A tryptophan sits on one strand of the target, a Fis family transcriptional regulator from Salinivibrio, just where the heavy and light chains of an antibody Fv came together against it. That Fv was the starting point for a series of variants, each made from the best design so far and compared with it.

Target sequence: MRKTDKKYDKAIREALTDVCELTMEKVEGFEWLTHEVNYQRFPQSLTVRLMFKDRQTLASFEQSDDYQPALDDMQSRLAAAGVTLKNITRHVQLGTL

Starting Fv: VH: QVQLVESGGGVVRPGRSLRLSCAASGFTFSDYAMNWVRQAPGKGLEWVAYISSDGDNKYYRDSVKGRFTISRDDSKNTLYLQMNSLRTEDTAVYYCARGVGSYIFEPTFGLIIDVWGLGTTVTVSS VL: DIVMTQSPLSLSVTPGEPASISCRSSQSVRDSKRLTFLDWYLQKPGHSPQLLIYLASKRASGVPDRFSGSGSGTEYTLKISRVEAEDVGVYYCMQGLEAPLTFGQGTKLEIK

Structure prediction before any mutation:
Amino acid sequence: MRKTDKKYDKAIREALTDVCELTMEKVEGFEWLTHEVNYQRFPQSLTVRLMFKDRQTLASFEQSDDYQPALDDMQSRLAAAGVTLKNITRHVQLGTL
Amino acid sequence: QVQLVESGGGVVRPGRSLRLSCAASGFTFSDYAMNWVRQAPGKGLEWVAYISSDGDNKYYRDSVKGRFTISRDDSKNTLYLQMNSLRTEDTAVYYCARGVGSYIFEPTFGLIIDVWGLGTTVTVSS
Amino acid sequence: DIVMTQSPLSLSVTPGEPASISCRSSQSVRDSKRLTFLDWYLQKPGHSPQLLIYLASKRASGVPDRFSGSGSGTEYTLKISRVEAEDVGVYYCMQGLEAPLTFGQGTKLEIK
């Protein structure tokens, strides 16, 4: 594990903590997020999964006016952390348990 | 509906090999990490192995390292466990299990196992 | 490895009465995002495990609200407010913070 990978890991975790807290405030039914990264294919391998209480709240969010602003906010926070993603939608998944 | 169906279990002598398969349906298989979890007769649950959604990160419990290999074929929606040099203590029901979350950095994960397969029985006896 | 210790290991409960199961971890299971990777499973007789509670306190889809999870630090509790016949089985806690992922020993719940 390289020193630059550890630096990005910390920055991503901190940025996504802020995303998680903001999304909990704004988005009905959102409960938590998780992410994964393969540093041998970085940053294109970065995936963030937004997790919802149920399929109804997930679908409501995806079709709402809040959807694109939430993705834009995530993109901006990752960019401020040094992770530039051209198409944020390709890096975000929605799910339920 | 999400479904995981294991196959490939059987009765074998110590030192032999088996390959378990797990057919996945009802979800985008390539989006999820996958696990094997086993349960010896009358015993509790024991995690065996993990593979990341992209297949690049694999982790094993110490007692199976070097003997077991987890793999996936996303074109077939199938998870595998190659079990070599089987021992009597490997006797168990083996569950295929879907994970949400992933390996972040050693030693840290952040994983929830949300869906379990039906299980396939492996018996290793002389 | 993070050791998960459950108590009691078995319990017998009259239908309609509450039940409580404890799980202790040998170290914190909370990550840097303040998520607590402590989950609860039920394995009904003859079936595979099913997720009941995730992230210490959140109910999985379709799980009745008589199930609740709580706790912090290294001490966690699963409560069933009114036990029903369908709740029979073995309950496991699990930590998902670090590999190897580890389970408690299980708590067998019986009726009568």

All structures and effects on binding were computed, not measured in the lab. Residues are numbered sequentially along each chain, without an antibody numbering scheme, and those labelled heavy or light belong to the binder.

## Round 1: light Tyr54→Ile

The model suggested that light Tyr54→Ile left affinity far lower than before. This framework tyrosine had hydrogen-bonded to target Glu31 and rested against the target's central tryptophan, Trp32, and its terminal Leu97. With isoleucine, the complex could not be modelled reliably. Isoleucine has no hydroxyl and a shorter reach, so it probably could not span the same patch.

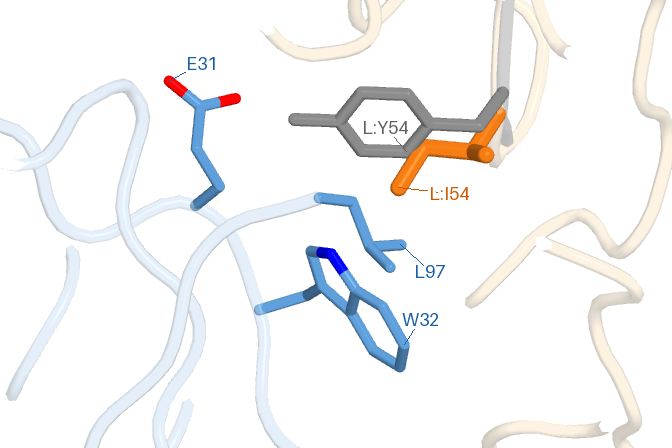
Light Tyr54→Ile beside target Glu31, Trp32 and Leu97, with the old side chain gray, the new one orange and target residues blue. Here and below, any dashes link polar atoms that lie close in one sampled model; some don't hold up in repeat predictions, and the text doesn't count them.

## Round 2: heavy Val100→Phe

With heavy Val100→Phe present, the binder's hold was predicted to loosen sharply. The valine, in CDR-H3, had nestled against a hydrophobic cluster of target Trp32, Met51 and Leu97. Phenylalanine is also hydrophobic, but no dependable arrangement emerged, suggesting that its ring was too large for the space.

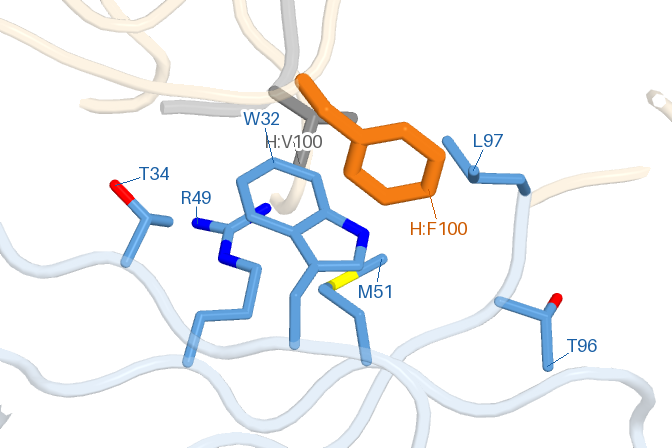
Heavy Val100→Phe among target residues including Trp32, Met51 and Leu97.

## Round 3: heavy Asp56→Trp

The heavy Asp56→Trp mutation greatly enhanced predicted affinity. In CDR-H2, the aspartate had made a hydrogen bond to target Asn38 and a salt bridge to target Arg41. Tryptophan lay against target Gln40 instead.

Elsewhere, light Lys33 gained packing against target Leu33, as did light Tyr54 against target Glu31. Heavy Asp31 lost its contacts with target Gln93, and heavy Asp54 its salt bridge to target Arg41. A broad ring on this loop, together with those shifts, apparently outweighed the lost charge pairs. The mutation was carried forward.

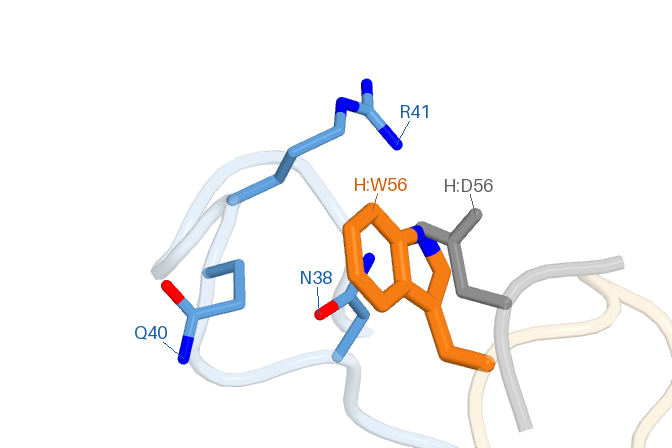
Heavy Asp56→Trp with target Asn38, Gln40 and Arg41.

## Round 4: heavy Val100→Leu

Under heavy Val100→Leu, the modelled interaction was disfavoured. Leucine kept valine's contacts with target Trp32, Met51 and Leu97 and also reached target Arg49, so lost contacts did not explain the result. Taken with the phenylalanine variant, it suggested a snug site with little room beyond valine, which stayed.

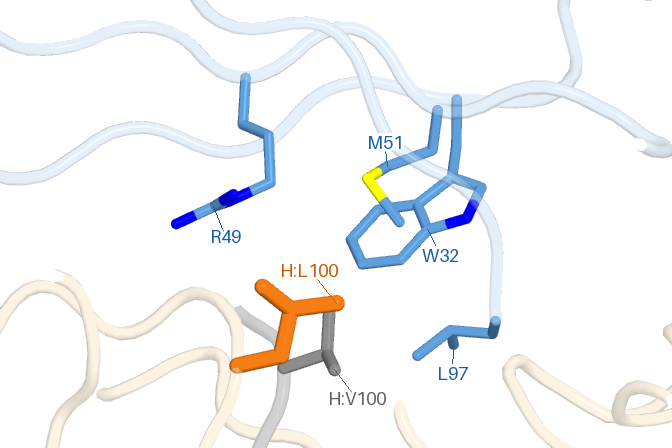
Heavy Val100→Leu with target Trp32, Arg49, Met51 and Leu97.

## Round 5: heavy Ser102→Tyr

With heavy Ser102→Tyr, the binder was expected to bind much less tightly. This CDR-H3 serine had hydrogen-bonded to the backbone of target His35 and touched target Glu36. The tyrosine variant could not be placed with confidence. Its hydroxyl sits at the far end of a bulky ring, probably a poor fit so close to the target's backbone.

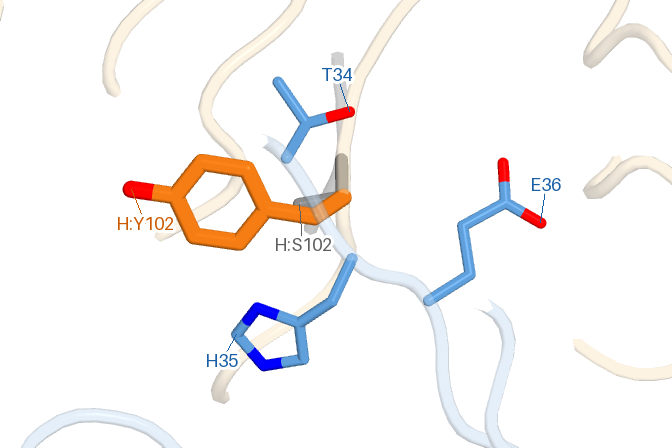
Heavy Ser102→Tyr beside target Thr34, His35 and Glu36.

## Round 6: light Leu35→Gly

The model suggested that light Leu35→Gly left affinity much reduced. The leucine, in CDR-L1, had leaned on target Trp32, and without it the binding geometry became uncertain. Glycine removes that hydrophobic surface and makes a loop more flexible, and either could have contributed.

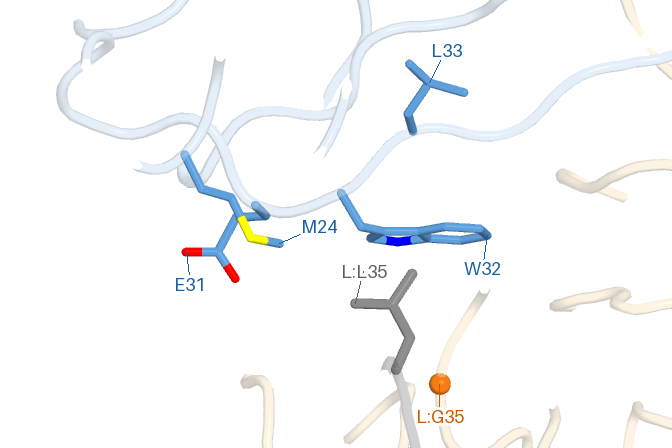
Light Leu35→Gly with target Met24, Glu31, Trp32 and Leu33.

## Round 7: heavy Ser102→Lys/Phe105→Ile

Once heavy Ser102→Lys/Phe105→Ile was present, the computed hold on the target loosened greatly. Lysine stayed against target Glu36 and made a backbone hydrogen bond to target Thr34, but serine's bond to target His35 was gone. Further along CDR-H3, isoleucine kept phenylalanine's contacts with target Met1 and Asp9 while trading target Lys6 for Tyr39.

Heavy Asp31 also regained its hydrogen bond to target Gln93, and light Tyr54 lost its packing against target Glu31. Neither mutation was tested alone, so the blame could not be divided. Both were dropped.

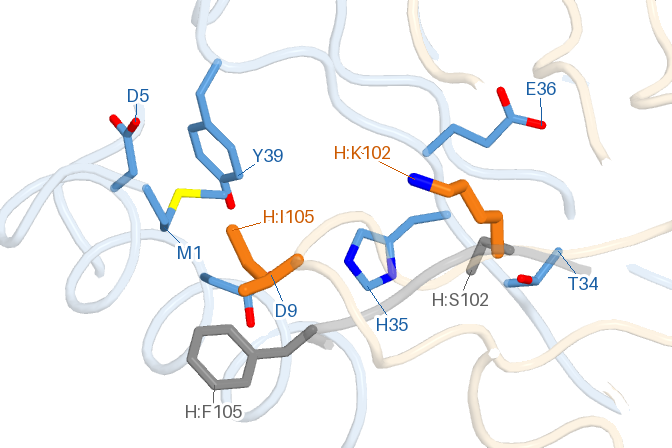
Heavy Ser102→Lys/Phe105→Ile with target residues including Met1, Asp9, Thr34, His35, Glu36 and Tyr39.

## Round 8: heavy Trp56→Asp/Ser102→Glu

The heavy Trp56→Asp/Ser102→Glu pair strongly reduced predicted affinity. Aspartate recovered the hydrogen bond to target Asn38 but gave up the contact with target Gln40. Glutamate rested against target His35 without bonding to its backbone. Round 3 had already ranked aspartate far below tryptophan, so the reversal could account for a large drop, leaving glutamate's share unclear.

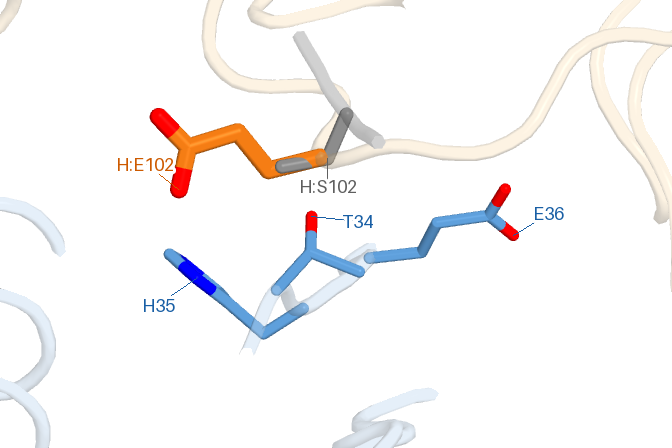
Heavy Ser102→Glu beside target Thr34, His35 and Glu36.

## Round 9: heavy Ser102→Asn

In the heavy Ser102→Asn variant, interaction with the target was predicted to be disfavoured. Asparagine preserved the hydrogen bond to the target His35 backbone, but its packing moved from target Glu36 to His35, and light Tyr54 lost its packing against target Glu31. Keeping the bond was evidently not enough, and serine's small size may also have mattered.

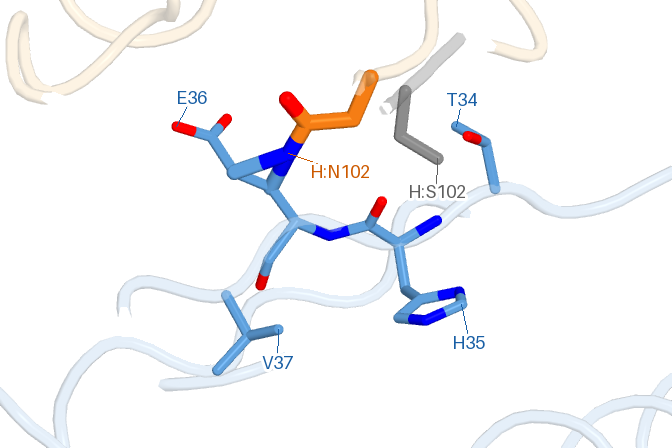
Heavy Ser102→Asn with target Thr34, His35, Glu36 and Val37.

## Round 10: heavy Asp31→His/light Lys33→Met

With heavy Asp31→His/light Lys33→Met, the binder was expected to bind more tightly. In CDR-H1, histidine kept the backbone hydrogen bond to target Arg49 and added packing against target Gln93. In CDR-L1, the lysine had touched target Thr17, Cys20 and Leu33, whereas methionine settled against Arg13 and Leu16 on the target helix.

An uncharged side chain plausibly suits a spot beside an arginine and a leucine better than lysine does, but the gain could have come from either mutation or both. The pair was carried forward.

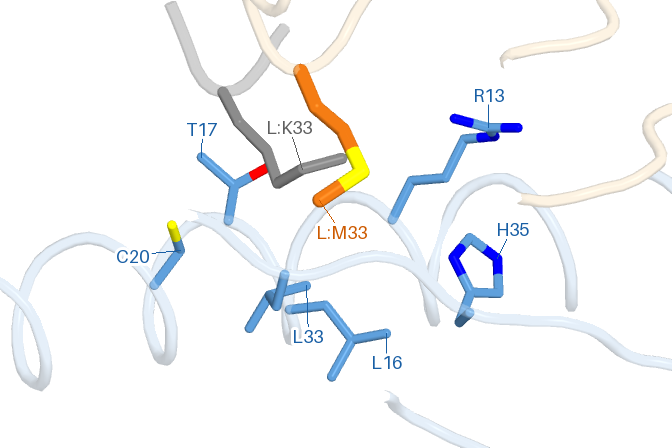
Light Lys33→Met with target residues including Arg13, Leu16, Thr17, Cys20 and Leu33.

## Round 11: light Leu55→Tyr

According to the model, light Leu55→Tyr left affinity far below that of the best design so far. This CDR-L2 leucine was another neighbour of target Trp32. Tyrosine yielded no trustworthy complex, perhaps because its larger ring crowded the tryptophan.

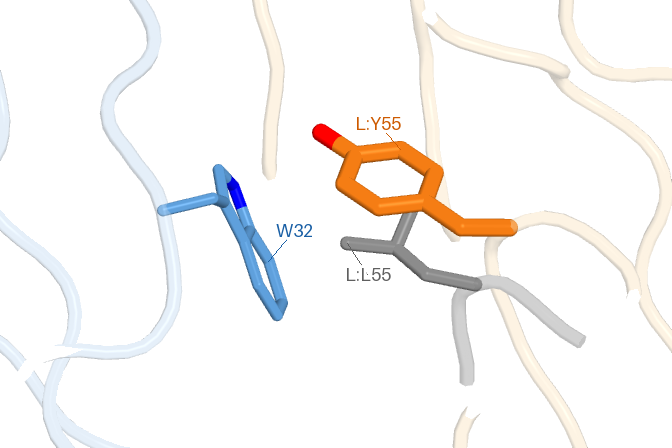
Light Leu55→Tyr next to target Trp32.

## Round 12: heavy Gly101→Asn/light Asp31→Leu

With heavy Gly101→Asn/light Asp31→Leu in place, the binder's grip was predicted to weaken severely. The CDR-H3 glycine had only skimmed target Thr34, His35, Glu36 and Arg49, and the CDR-L1 aspartate had just brushed target Arg13. The variant had no well-defined binding mode, which such faint contacts did little to explain. There may have been no room for a side chain at the glycine, or the aspartate's charge may have been useful.

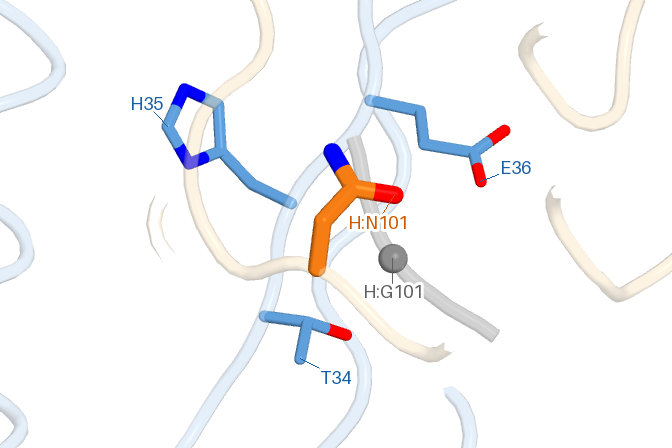
Heavy Gly101→Asn beside target Thr34, His35 and Glu36.

## Round 13: heavy Ile104→Gly

The heavy Ile104→Gly mutation enhanced computed affinity. This CDR-H3 isoleucine had lain against target Arg13 and His35 at the start, but in the best design so far it only grazed target Asp9. Glycine likewise made just glancing contact, with target Asp9, Val37 and Tyr39.

The gains were among its neighbours. Heavy Tyr103 formed a backbone-to-backbone hydrogen bond with target Val37, heavy Phe105 made a backbone hydrogen bond to target Asp9, and heavy Ser102 packed against target His35. Shedding a branched side chain probably let the loop settle closer to the target strand. The glycine was carried forward.

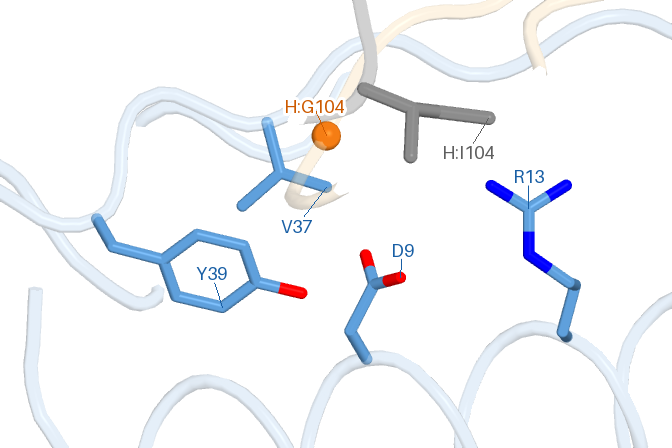
Heavy Ile104→Gly with target Asp9, Arg13, Val37 and Tyr39.

## Round 14: heavy Tyr103→Gly/Leu111→Pro

Under heavy Tyr103→Gly/Leu111→Pro, the modelled interaction was heavily disfavoured. The tyrosine's backbone had paired with that of target His35 and Val37, while glycine only hovered near target Arg13, His35 and Glu36. Heavy Ser102 lost its packing against target His35, and heavy Phe105 lost its contact with target Lys6 and its bond to target Asp9. A new backbone hydrogen bond from heavy Ser53 to target Glu36 did not compensate.

Heavy position 111 had no consistent target contact before or after. Still, either a flexible glycine or a rigid proline could have reshaped CDR-H3, and neither was kept.

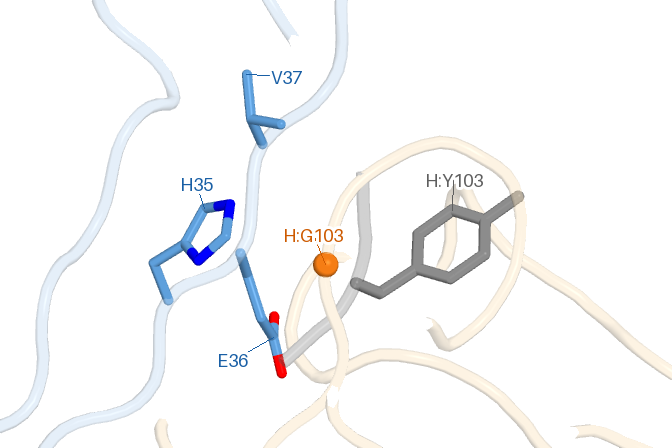
Heavy Tyr103→Gly beside target His35, Glu36 and Val37.

## Round 15: light Lys58→Tyr

With light Lys58→Tyr, the binder was expected to bind less tightly. Both side chains at this CDR-L2 position rested against target Glu31, so the contacts offered no explanation. Lysine's positive charge may have suited that acidic neighbour even without a salt bridge.

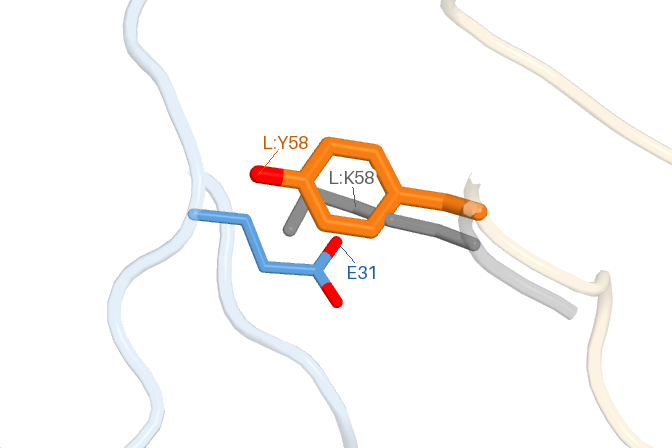
Light Lys58→Tyr next to target Glu31.

## The best design overall

The round 13 design ranked highest, with predicted binding far stronger than that of the starting Fv. It carried heavy Asp31→His/Asp56→Trp/Ile104→Gly and light Lys33→Met, and its interface was modelled with confidence.

Final Fv: VH: QVQLVESGGGVVRPGRSLRLSCAASGFTFSHYAMNWVRQAPGKGLEWVAYISSDGWNKYYRDSVKGRFTISRDDSKNTLYLQMNSLRTEDTAVYYCARGVGSYGFEPTFGLIIDVWGLGTTVTVSS VL: DIVMTQSPLSLSVTPGEPASISCRSSQSVRDSMRLTFLDWYLQKPGHSPQLLIYLASKRASGVPDRFSGSGSGTEYTLKISRVEAEDVGVYYCMQGLEAPLTFGQGTKLEIK

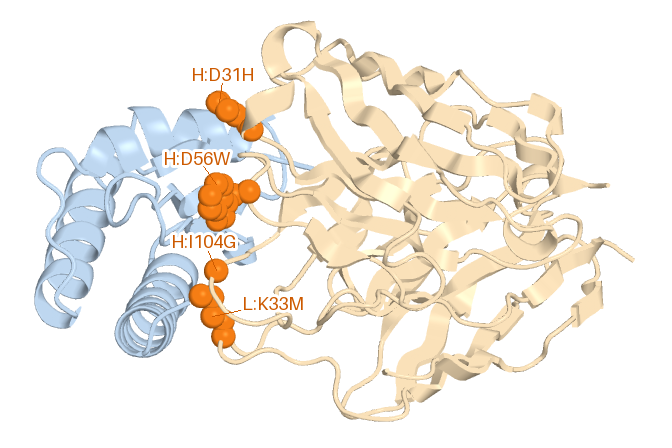
The whole final complex, with the target pale blue, the binder pale orange and the side chains that differ from the start as orange spheres.

## What this target wants from a binder

Around target Trp32, the predictions favoured closely fitted aliphatic side chains: heavy Val100, light Leu35 and light Leu55. Beside them, target Glu31 was better served by light Tyr54, with its ring and hydroxyl, and by the positive light Lys58 than by the replacements tried.

Along the target strand from His35 to Val37, they favoured a CDR-H3 that could hydrogen-bond to the backbone, with a small serine at heavy 102, main-chain pairing from heavy Tyr103 and glycine at heavy 104. Next to these, heavy Phe105 covered the target's N-terminal region.

Further out, they favoured a large aromatic over aspartate at heavy 56, against target Asn38 and Gln40. Heavy His31 by target Gln93 and light Met33 against the target helix were favoured as a pair.

The predictions argued against enlarging heavy 100, heavy 102 or light 55, and against trimming light 35 or light 54. They also advised caution at heavy Gly101, Tyr103 and Phe105, although each of those was changed only alongside another mutation.